# Mutating a minibinder against an ArpU family regulator

The target is a phage transcriptional regulator of the ArpU family, from Bacillota.

Target sequence: MDDIQKKVKSKKIFLKRYRKNNACILRLKNKLYVTESRLKNPKSPSYSSMPKGNPITTEDIIADKYDLENRIEKLTKKGERIKCEIINQIDMIDDPRYCEILESYFIDCLDMDTIADEMGYGKRHVYKLYSEAITRLVIYDSKMPVN

Starting binder sequence: MSEKEIIKYRRKAFKLFEKNRKNATPELLFAYRHLIKVIRKLKSGNNSPEEEEKLVEELVKSFAEFLEEVKKVQ

Computed backbone of the complex, before any changes:
């Protein structure tokens, strides 16, 4: 992989952080929904079909709910920091077309077809601008990890 | 204000600016950049209810000022 391809890959990794964080939050929210449903229906057939070990108690389900809520809160706060970091780097790009595409895709989490329709561009043109926008992004923090 | 509404404001501003880009004045460019910064602050999510209210007021004002500058170059 040449230096140009490595830089593009690194910029995409930086930009994808918000989308990845949101995917993690969604998975945890789906687990929380299931956990809350178990609290409302504690006599569900799933409890009666468990063949082994100690039974799952209401206290165990409540603890799992609390853990999920705390993890979601932590990831939500992390997401706000990631969003601000990405927006600040996009803001340094001079061309409004590049900014609009990058923000729409990486912050608003829209797919490219939706972006093309809303901007009034052809799909091929949006993909061309997307590729150009990635190359215009300047990232200095690839050597300074976020803790 | 909902995130969908914020996105609509940004998209409308973008379309109007790009339509008039060839005739843009420094005043139009400044108005567009200021409007976009207000929108991005609203989107950041680090705002108290009081800060958000002030930013929404600034959004309405900034958008009106942007539209006035667009009219001057049309």
């Amino acid at each position: 992989m040449d230096d140009i391809q490595k830089k593009v890959k690194s910029k995409k990794i930086f930009l994808k952080r918000y989308r990845k964080n949101n995917a993690c939050i969604l998975r945890l929210k789906n687990k929380l929904y299931v956990t809350e449903s178990r609290l409302k229906n504690p006599k569900s057939p799933s409890y009666s079909s468990m063949p082994k070990g100690n039974p799952i108690t209401t206290e165990d389900i409540i603890a799992d709910k609390y853990d999920l809520e705390n993890r979601i809160e932590k990831l939500t706060k992390k997401g706000e920091r990631i969003k601000c970091e990405i927006i600040n780097q996009i803001d340094m790009i001079d061309d409004p077309r590049y900014c609009e595409i990058l923000e729409s895709y990486f912050i608003d989490c829209l797919d490219m077809d939706t972006i093309a329709d809303e901007m009034g561009y052809g799909k091929r043109h949006v993909y061309k601008l997307y590729s150009e926008a990635i190359t215009r992004l300047v990232i200095y923090d690839s050597k300074m990890p976020v803790n | 204000m909902s995130e969908k509404e914020i996105i609509k404001y940004r998209r409308k501003a973008f379309k109007l600016f790009e339509k008039n880009r060839k005739n843009a004045t420094p005043e139009l460019l400044f108005a567009y950049r200021h409007l976009i910064k207000v929108i991005r602050k609203l989107k950041s999510g680090n705002n108290s209810p009081e800060e958000e209210e002030k930013l929404v007021e600034e959004l309405v004002k900034s958008f009106a000022e942007f539209l006035e500058e667009v009219k001057k170059v049309q």

Every structure and binding effect described here is computed, not measured.

## Helix 1 and the surface around target Glu100

Round 1 puts R10A/K15M/E18D into binder helix 1 and is predicted to destabilize the complex greatly. In the starting design, Arg10 forms salt bridges with target Glu100, Glu103 and Asp108 and hydrogen-bonds to Ser104. Binder Lys15 touches target Met119 and the Glu118 backbone, while binder Glu18 lies against target Arg97. The variant cannot be placed reliably. Removing a positive charge from the acidic patch is a likely cause, though the mutations are not tested separately.

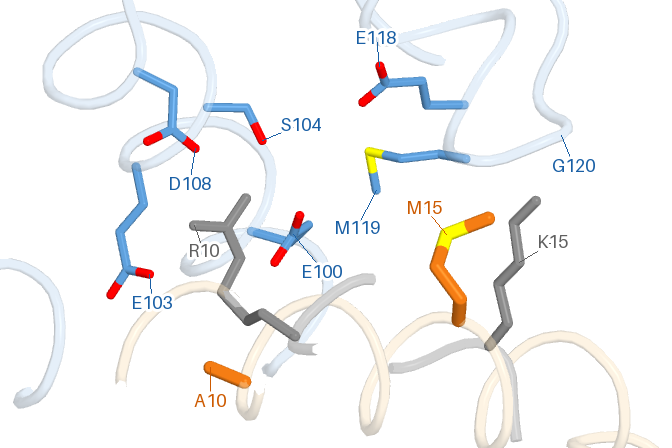
R10A and K15M near target Glu100, Glu103, Asp108, Glu118 and Met119, with old side chains gray, new ones orange and target residues blue. Throughout, dashed lines are the polar contacts of just the one model drawn; the description keeps to bonds found in a majority of the models.

Round 2 tries F14E, which is far inferior to the starting design by the score. Binder Phe14 nestles against target Pro96, Arg97, Glu100 and Met119, whereas the glutamate variant has no dependable binding mode. The mutation probably both sacrifices nonpolar packing and brings a negative charge near Glu100.

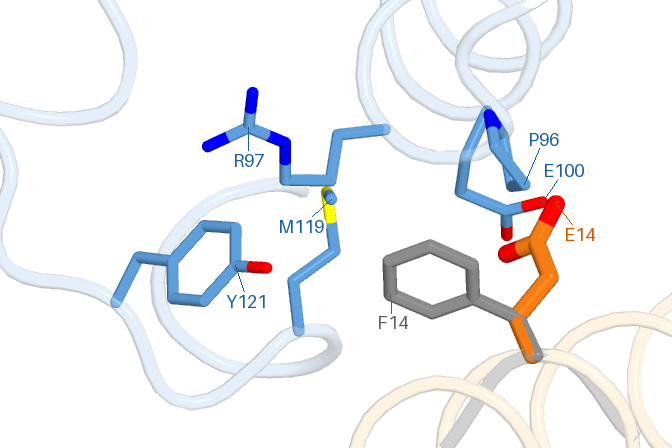
F14E, overlaid on the earlier pose, among target Pro96, Arg97, Glu100 and Met119.

In round 3, R21Y is predicted to destabilize the complex. Arg21, further along binder helix 1, sits near the like-charged target Arg97, and the tyrosine instead rests against target Asp95. Trading repulsion for packing looks helpful, so the contacts do not explain this loss.

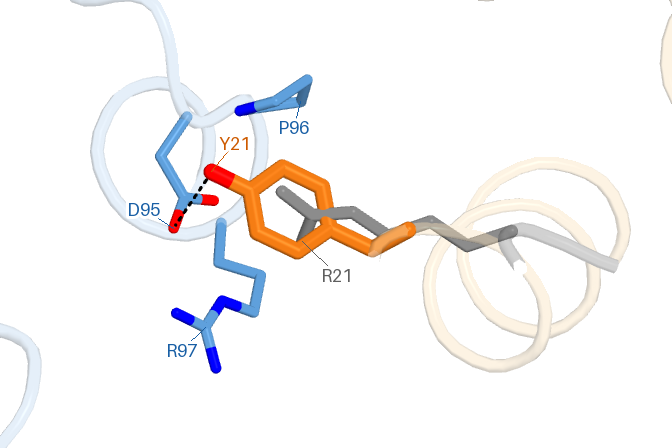
R21Y beside target Asp95, Pro96 and Arg97.

Round 4 makes F14D, and the predicted destabilization is large. With the ring gone from the surface between target Pro96 and Met119, no convincing arrangement emerges. Aspartate and glutamate fare alike, suggesting that an acid of either length is a poor substitute for phenylalanine here. The starting design remains the best design so far.

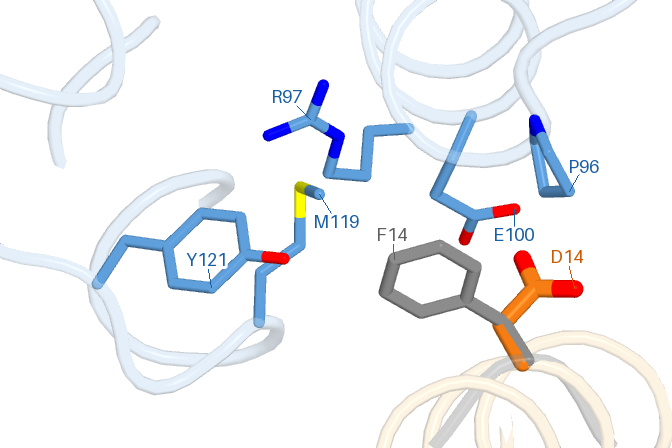
F14D, superimposed on the earlier pose, with target Pro96, Arg97, Glu100 and Met119.

## Helix 2 and the surface around target Asp91

Round 5 combines R11D/F17Y/R40K and proves far inferior by the score. Binder Arg11 originally pairs with target Glu100 and Glu118, and binder Phe17 touches target Pro96. On helix 2, Arg40 lies along target Ile87 and forms salt bridges with Asp91 and Glu103. The variant's contacts are uncertain. Aspartate at position 11 would be expected to repel its acidic neighbours, but the two conservative mutations may also contribute.

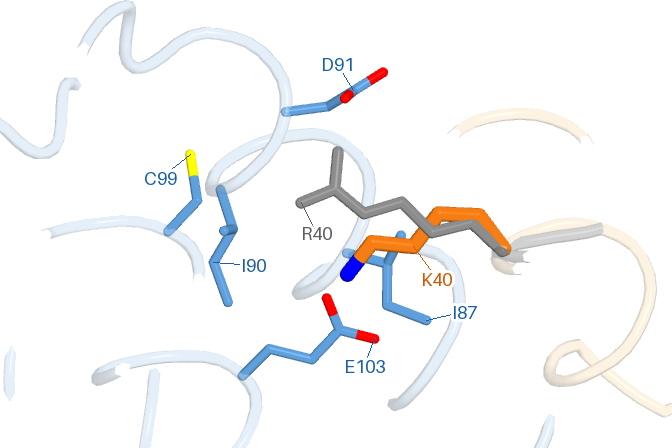
R40K, overlaid on the earlier pose, near target Ile87, Asp91 and Glu103.

R40L, alone in round 6, is predicted to destabilize the complex severely. Leucine could in principle pack against target Ile87, but it cannot pair with Asp91 or Glu103 as arginine does, and the binder finds no clear orientation. A branched, nonpolar side chain may be poorly suited to sitting beside these acids.

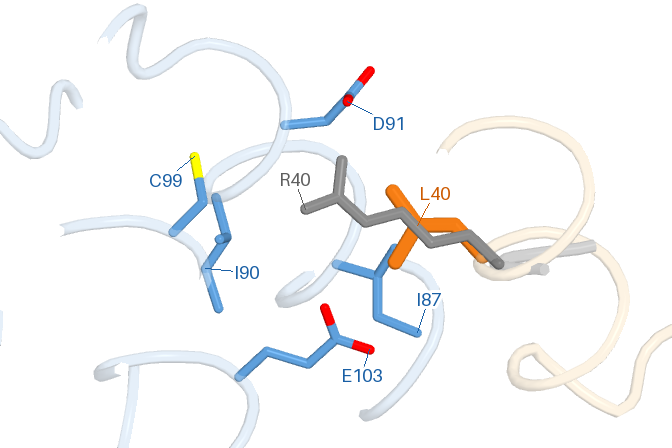
R40L with target Ile87, Ile90, Asp91, Cys99 and Glu103.

Round 7 introduces E3L/R40E/S44E, a combination that is far inferior by the score. Beforehand, binder Glu3 lies near the like-charged target Asp108, and binder Ser44 only grazes target Glu80, Lys83 and Cys84. No trustworthy new contacts can be assigned. Glutamate at position 40 plausibly repels target Asp91 and Glu103, although its share of the loss is unknown.

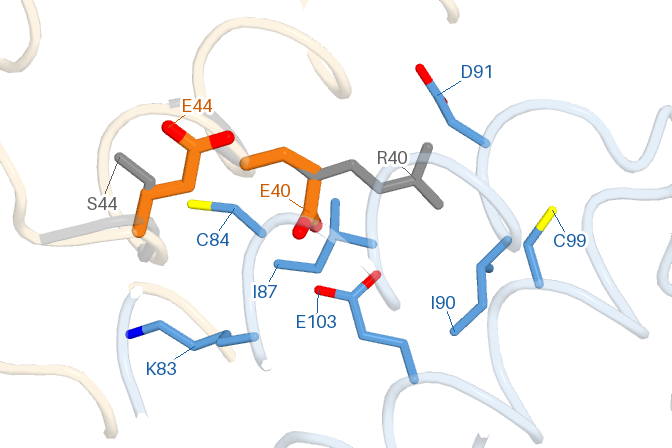
R40E and S44E, placed on the earlier pose, near target Lys83, Cys84, Asp91 and Glu103.

In round 8, R40G leaves the predicted stability about unchanged. Glycine gives up the salt bridges and only brushes target Ile87, while binder Ser44 now settles against target Cys84. That contact may offer some compensation. Lost salt bridges alone therefore cannot explain R40L, and an unsuitable side chain at position 40 seems to cost more than having none. The mutation is not kept.

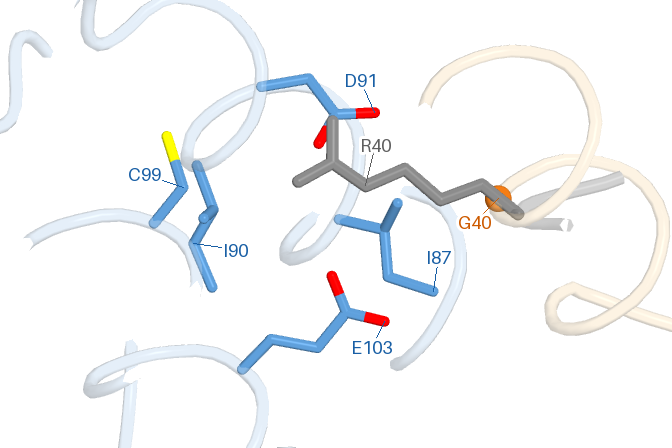
R40G facing target Ile87, Asp91 and Glu103.

## The target's acidic patch and its neighbours

Round 9 tests R10H/R21Y/K43I and is predicted to destabilize the complex sharply. Lys43, on binder helix 2, shares target Glu103 and Asp108 with binder Arg10 and also leans on target Ile107. The variant has no well-defined placement. Histidine is short and mostly neutral, and isoleucine is uncharged, so the acidic patch probably loses its partners. R21Y was also unfavorable by itself.

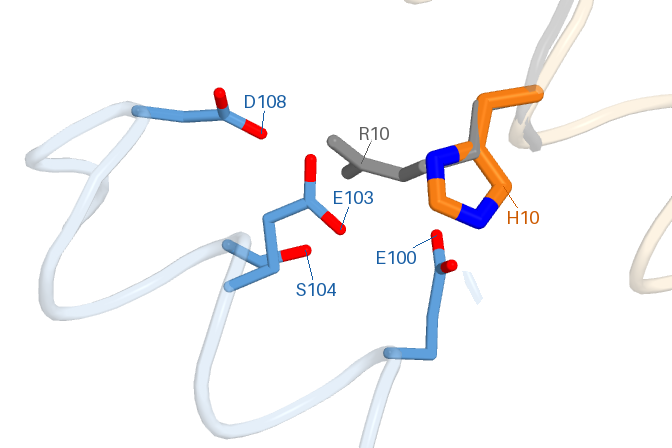
R10H, overlaid on the earlier pose, with target Glu100, Glu103, Ser104 and Asp108.

F17M/R40N/S44W, in round 10, is far inferior by the score. It removes the ring that touches target Pro96, shortens the side chain reaching Asp91 and Glu103, and adds a bulky indole near Cys84. Crowding by tryptophan is conceivable, but the modelled complex is too uncertain to single out a cause.

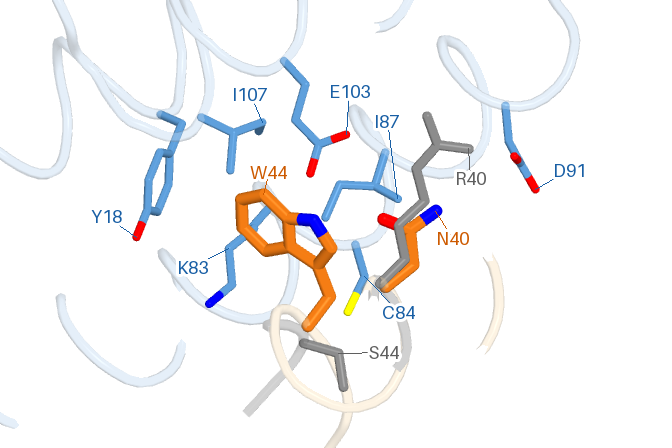
S44W and R40N, superimposed on the earlier pose, near target Lys83, Cys84, Ile87, Asp91 and Glu103.

Round 11 brings I7M/F14D/K43A, with a large predicted destabilization. Binder Ile7 had rested against target Asp108, and alanine cannot reproduce the salt bridges of binder Lys43. Where the new side chains would sit is unresolved. Since F14D alone already causes a large loss, this round says little about the other two mutations.

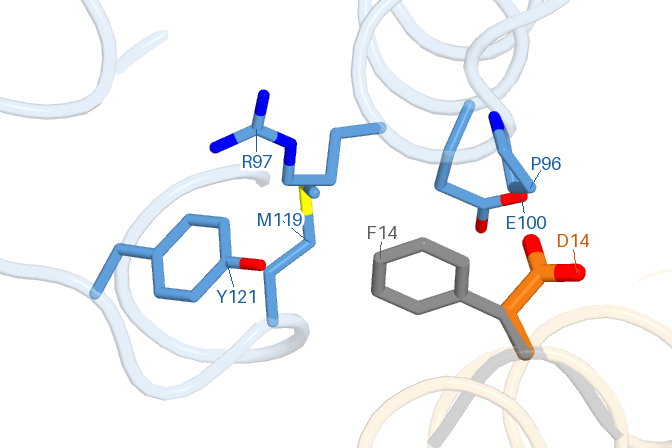
F14D, placed on the earlier pose, beside target Pro96, Arg97, Glu100, Met119 and Tyr121.

In round 12, R10M/E18I/G45E comes out far inferior by the score. Methionine keeps much of the length of binder Arg10 but none of its charge. Isoleucine replaces the acid beside target Arg97, and the loop residue Gly45, which skims target Glu80, becomes an acid itself. The variant lacks a credible bound geometry. Every replacement of Arg10 has accompanied a large loss, though always alongside other mutations. The starting design is still the best design so far.

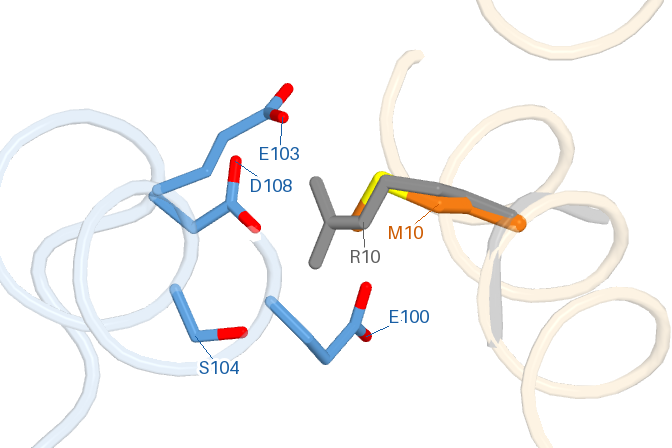
R10M, overlaid on the earlier pose, among target Glu100, Glu103, Ser104 and Asp108.

## The end of helix 2 and the face of helix 1

Round 13 makes S44Q, which is predicted to stabilize the complex. Where serine hardly reached the target from the end of helix 2, glutamine lies against target Cys84 and Ile87 and hydrogen-bonds to Asn88. Its greater length and neutral amide seem to suit this partly nonpolar, partly polar surface. S44Q is carried forward.

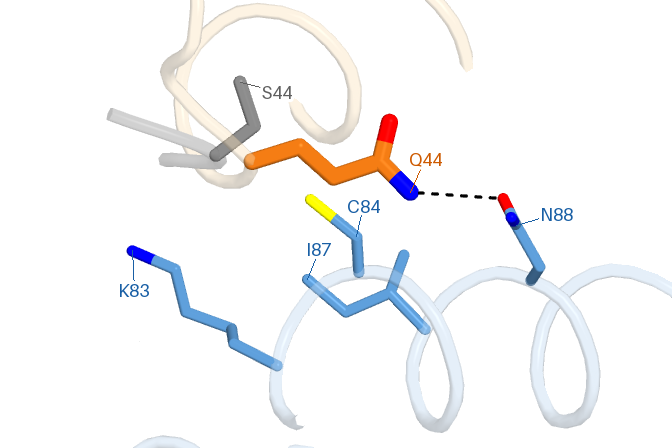
S44Q with target Lys83, Cys84, Ile87 and Asn88.

Round 14 adds R11K/N23K/K43R, and the result is superior by the score to the best design so far. Binder Lys11 retains the salt bridges to target Glu100 and Glu118, but loses arginine's hydrogen bond to Ser104 and its packing against Glu100 and Met119. Binder Arg43 preserves the salt bridges to target Glu103 and Asp108 and the backbone hydrogen bond to Lys83, while its packing shifts from Glu103 to Ile87. Binder Lys23 makes no lasting contact.

Nearby, binder Arg40 now packs against target Cys99 instead of Asp91, and binder Arg10 stops packing against target Glu100. Conserving charge plausibly makes the swaps at positions 11 and 43 tolerable, but the gain cannot be assigned to one mutation. All three are kept.

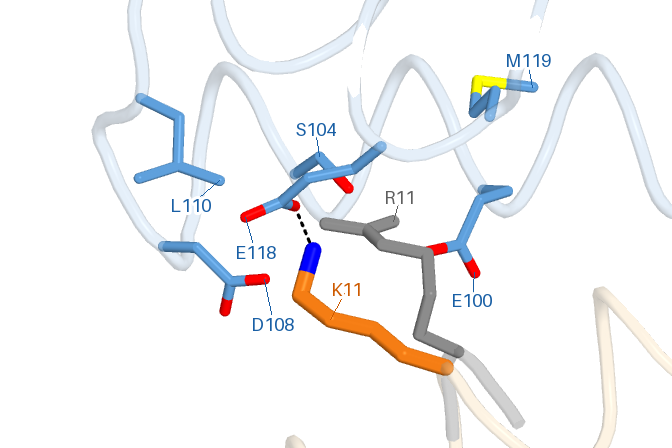
R11K near target Glu100, Ser104, Glu118 and Met119.

In round 15, E3R/F14Y/E18L is predicted to destabilize the complex greatly. Binder Glu3 by now forms a salt bridge with target Lys83, which arginine would be expected to repel. Tyrosine adds a hydroxyl to the ring lying against target Pro96 and Met119, and leucine removes the negative charge beside target Arg97. Any of these could matter, as the variant cannot be positioned with confidence. None is kept.

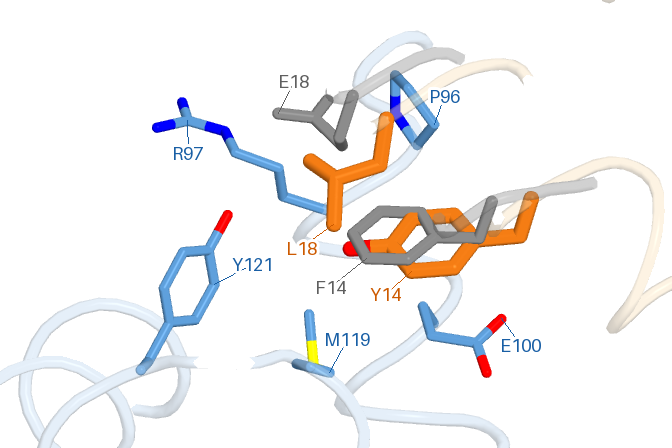
F14Y and E18L with target Pro96, Arg97, Glu100, Met119 and Tyr121.

Round 16 applies F30E/Q44A/E52R and is superior by the score to the round 14 design. Binder Ala44 still touches target Ile87 but gives up glutamine's contacts with Cys84 and Asn88. Positions 30 and 52, on binder helices 2 and 3, have no persistent target contact before or after. Binder Arg40 regains its packing against target Asp91, while binder Lys11 loses its salt bridge to target Glu100. These contacts do not readily explain the gain. All three mutations are carried forward.

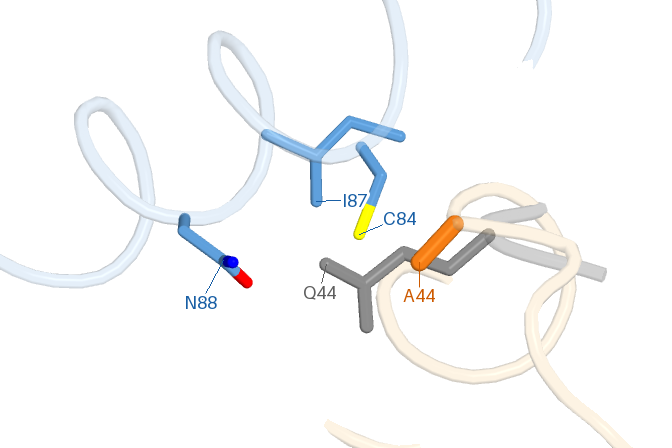
Q44A beside target Cys84, Ile87 and Asn88.

## The interface as a whole

The best design overall carries R11K/N23K/F30E/K43R/S44A/E52R. It is far superior to the starting design by the score, and its interface is modelled with confidence.

Final binder sequence: MSEKEIIKYRKKAFKLFEKNRKKATPELLEAYRHLIKVIRKLRAGNNSPEEREKLVEELVKSFAEFLEEVKKVQ

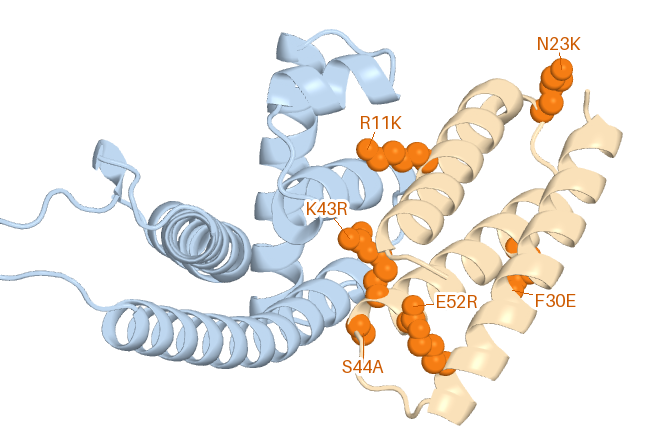
The whole final complex, with the target pale blue, the binder pale orange and side chains that differ from the start as orange spheres.

The predictions favor a binder that meets this target's acids with long, positively charged side chains. Binder Arg10 engages target Glu100, Glu103 and Asp108, position 43 reinforces the pairing with Glu103 and Asp108, and position 11 pairs with target Glu118. Lysine and arginine both appear workable at 11 and 43. Binder Lys37 and Arg40 pair with target Asp91, although glycine at 40 does about as well in the starting design.

They also favor phenylalanine at position 14, against target Pro96, Arg97, Glu100 and Met119, with binder Phe17 and Tyr32 adding cover for Pro96. Position 44 appears to suit a neutral side chain that reaches target Ile87, either glutamine or, with its accompanying mutations, alanine. Binder Glu3 and Glu18 supply acids opposite target Lys83 and Arg97.

The clearest things to avoid, each predicted to be harmful alone, are an acid at position 14, leucine at 40 and, less severely, tyrosine at 21. Removing the positive charge at 10 or 43, or reversing it at 11 or 40, also looks unfavorable, though that evidence comes only from combined mutations.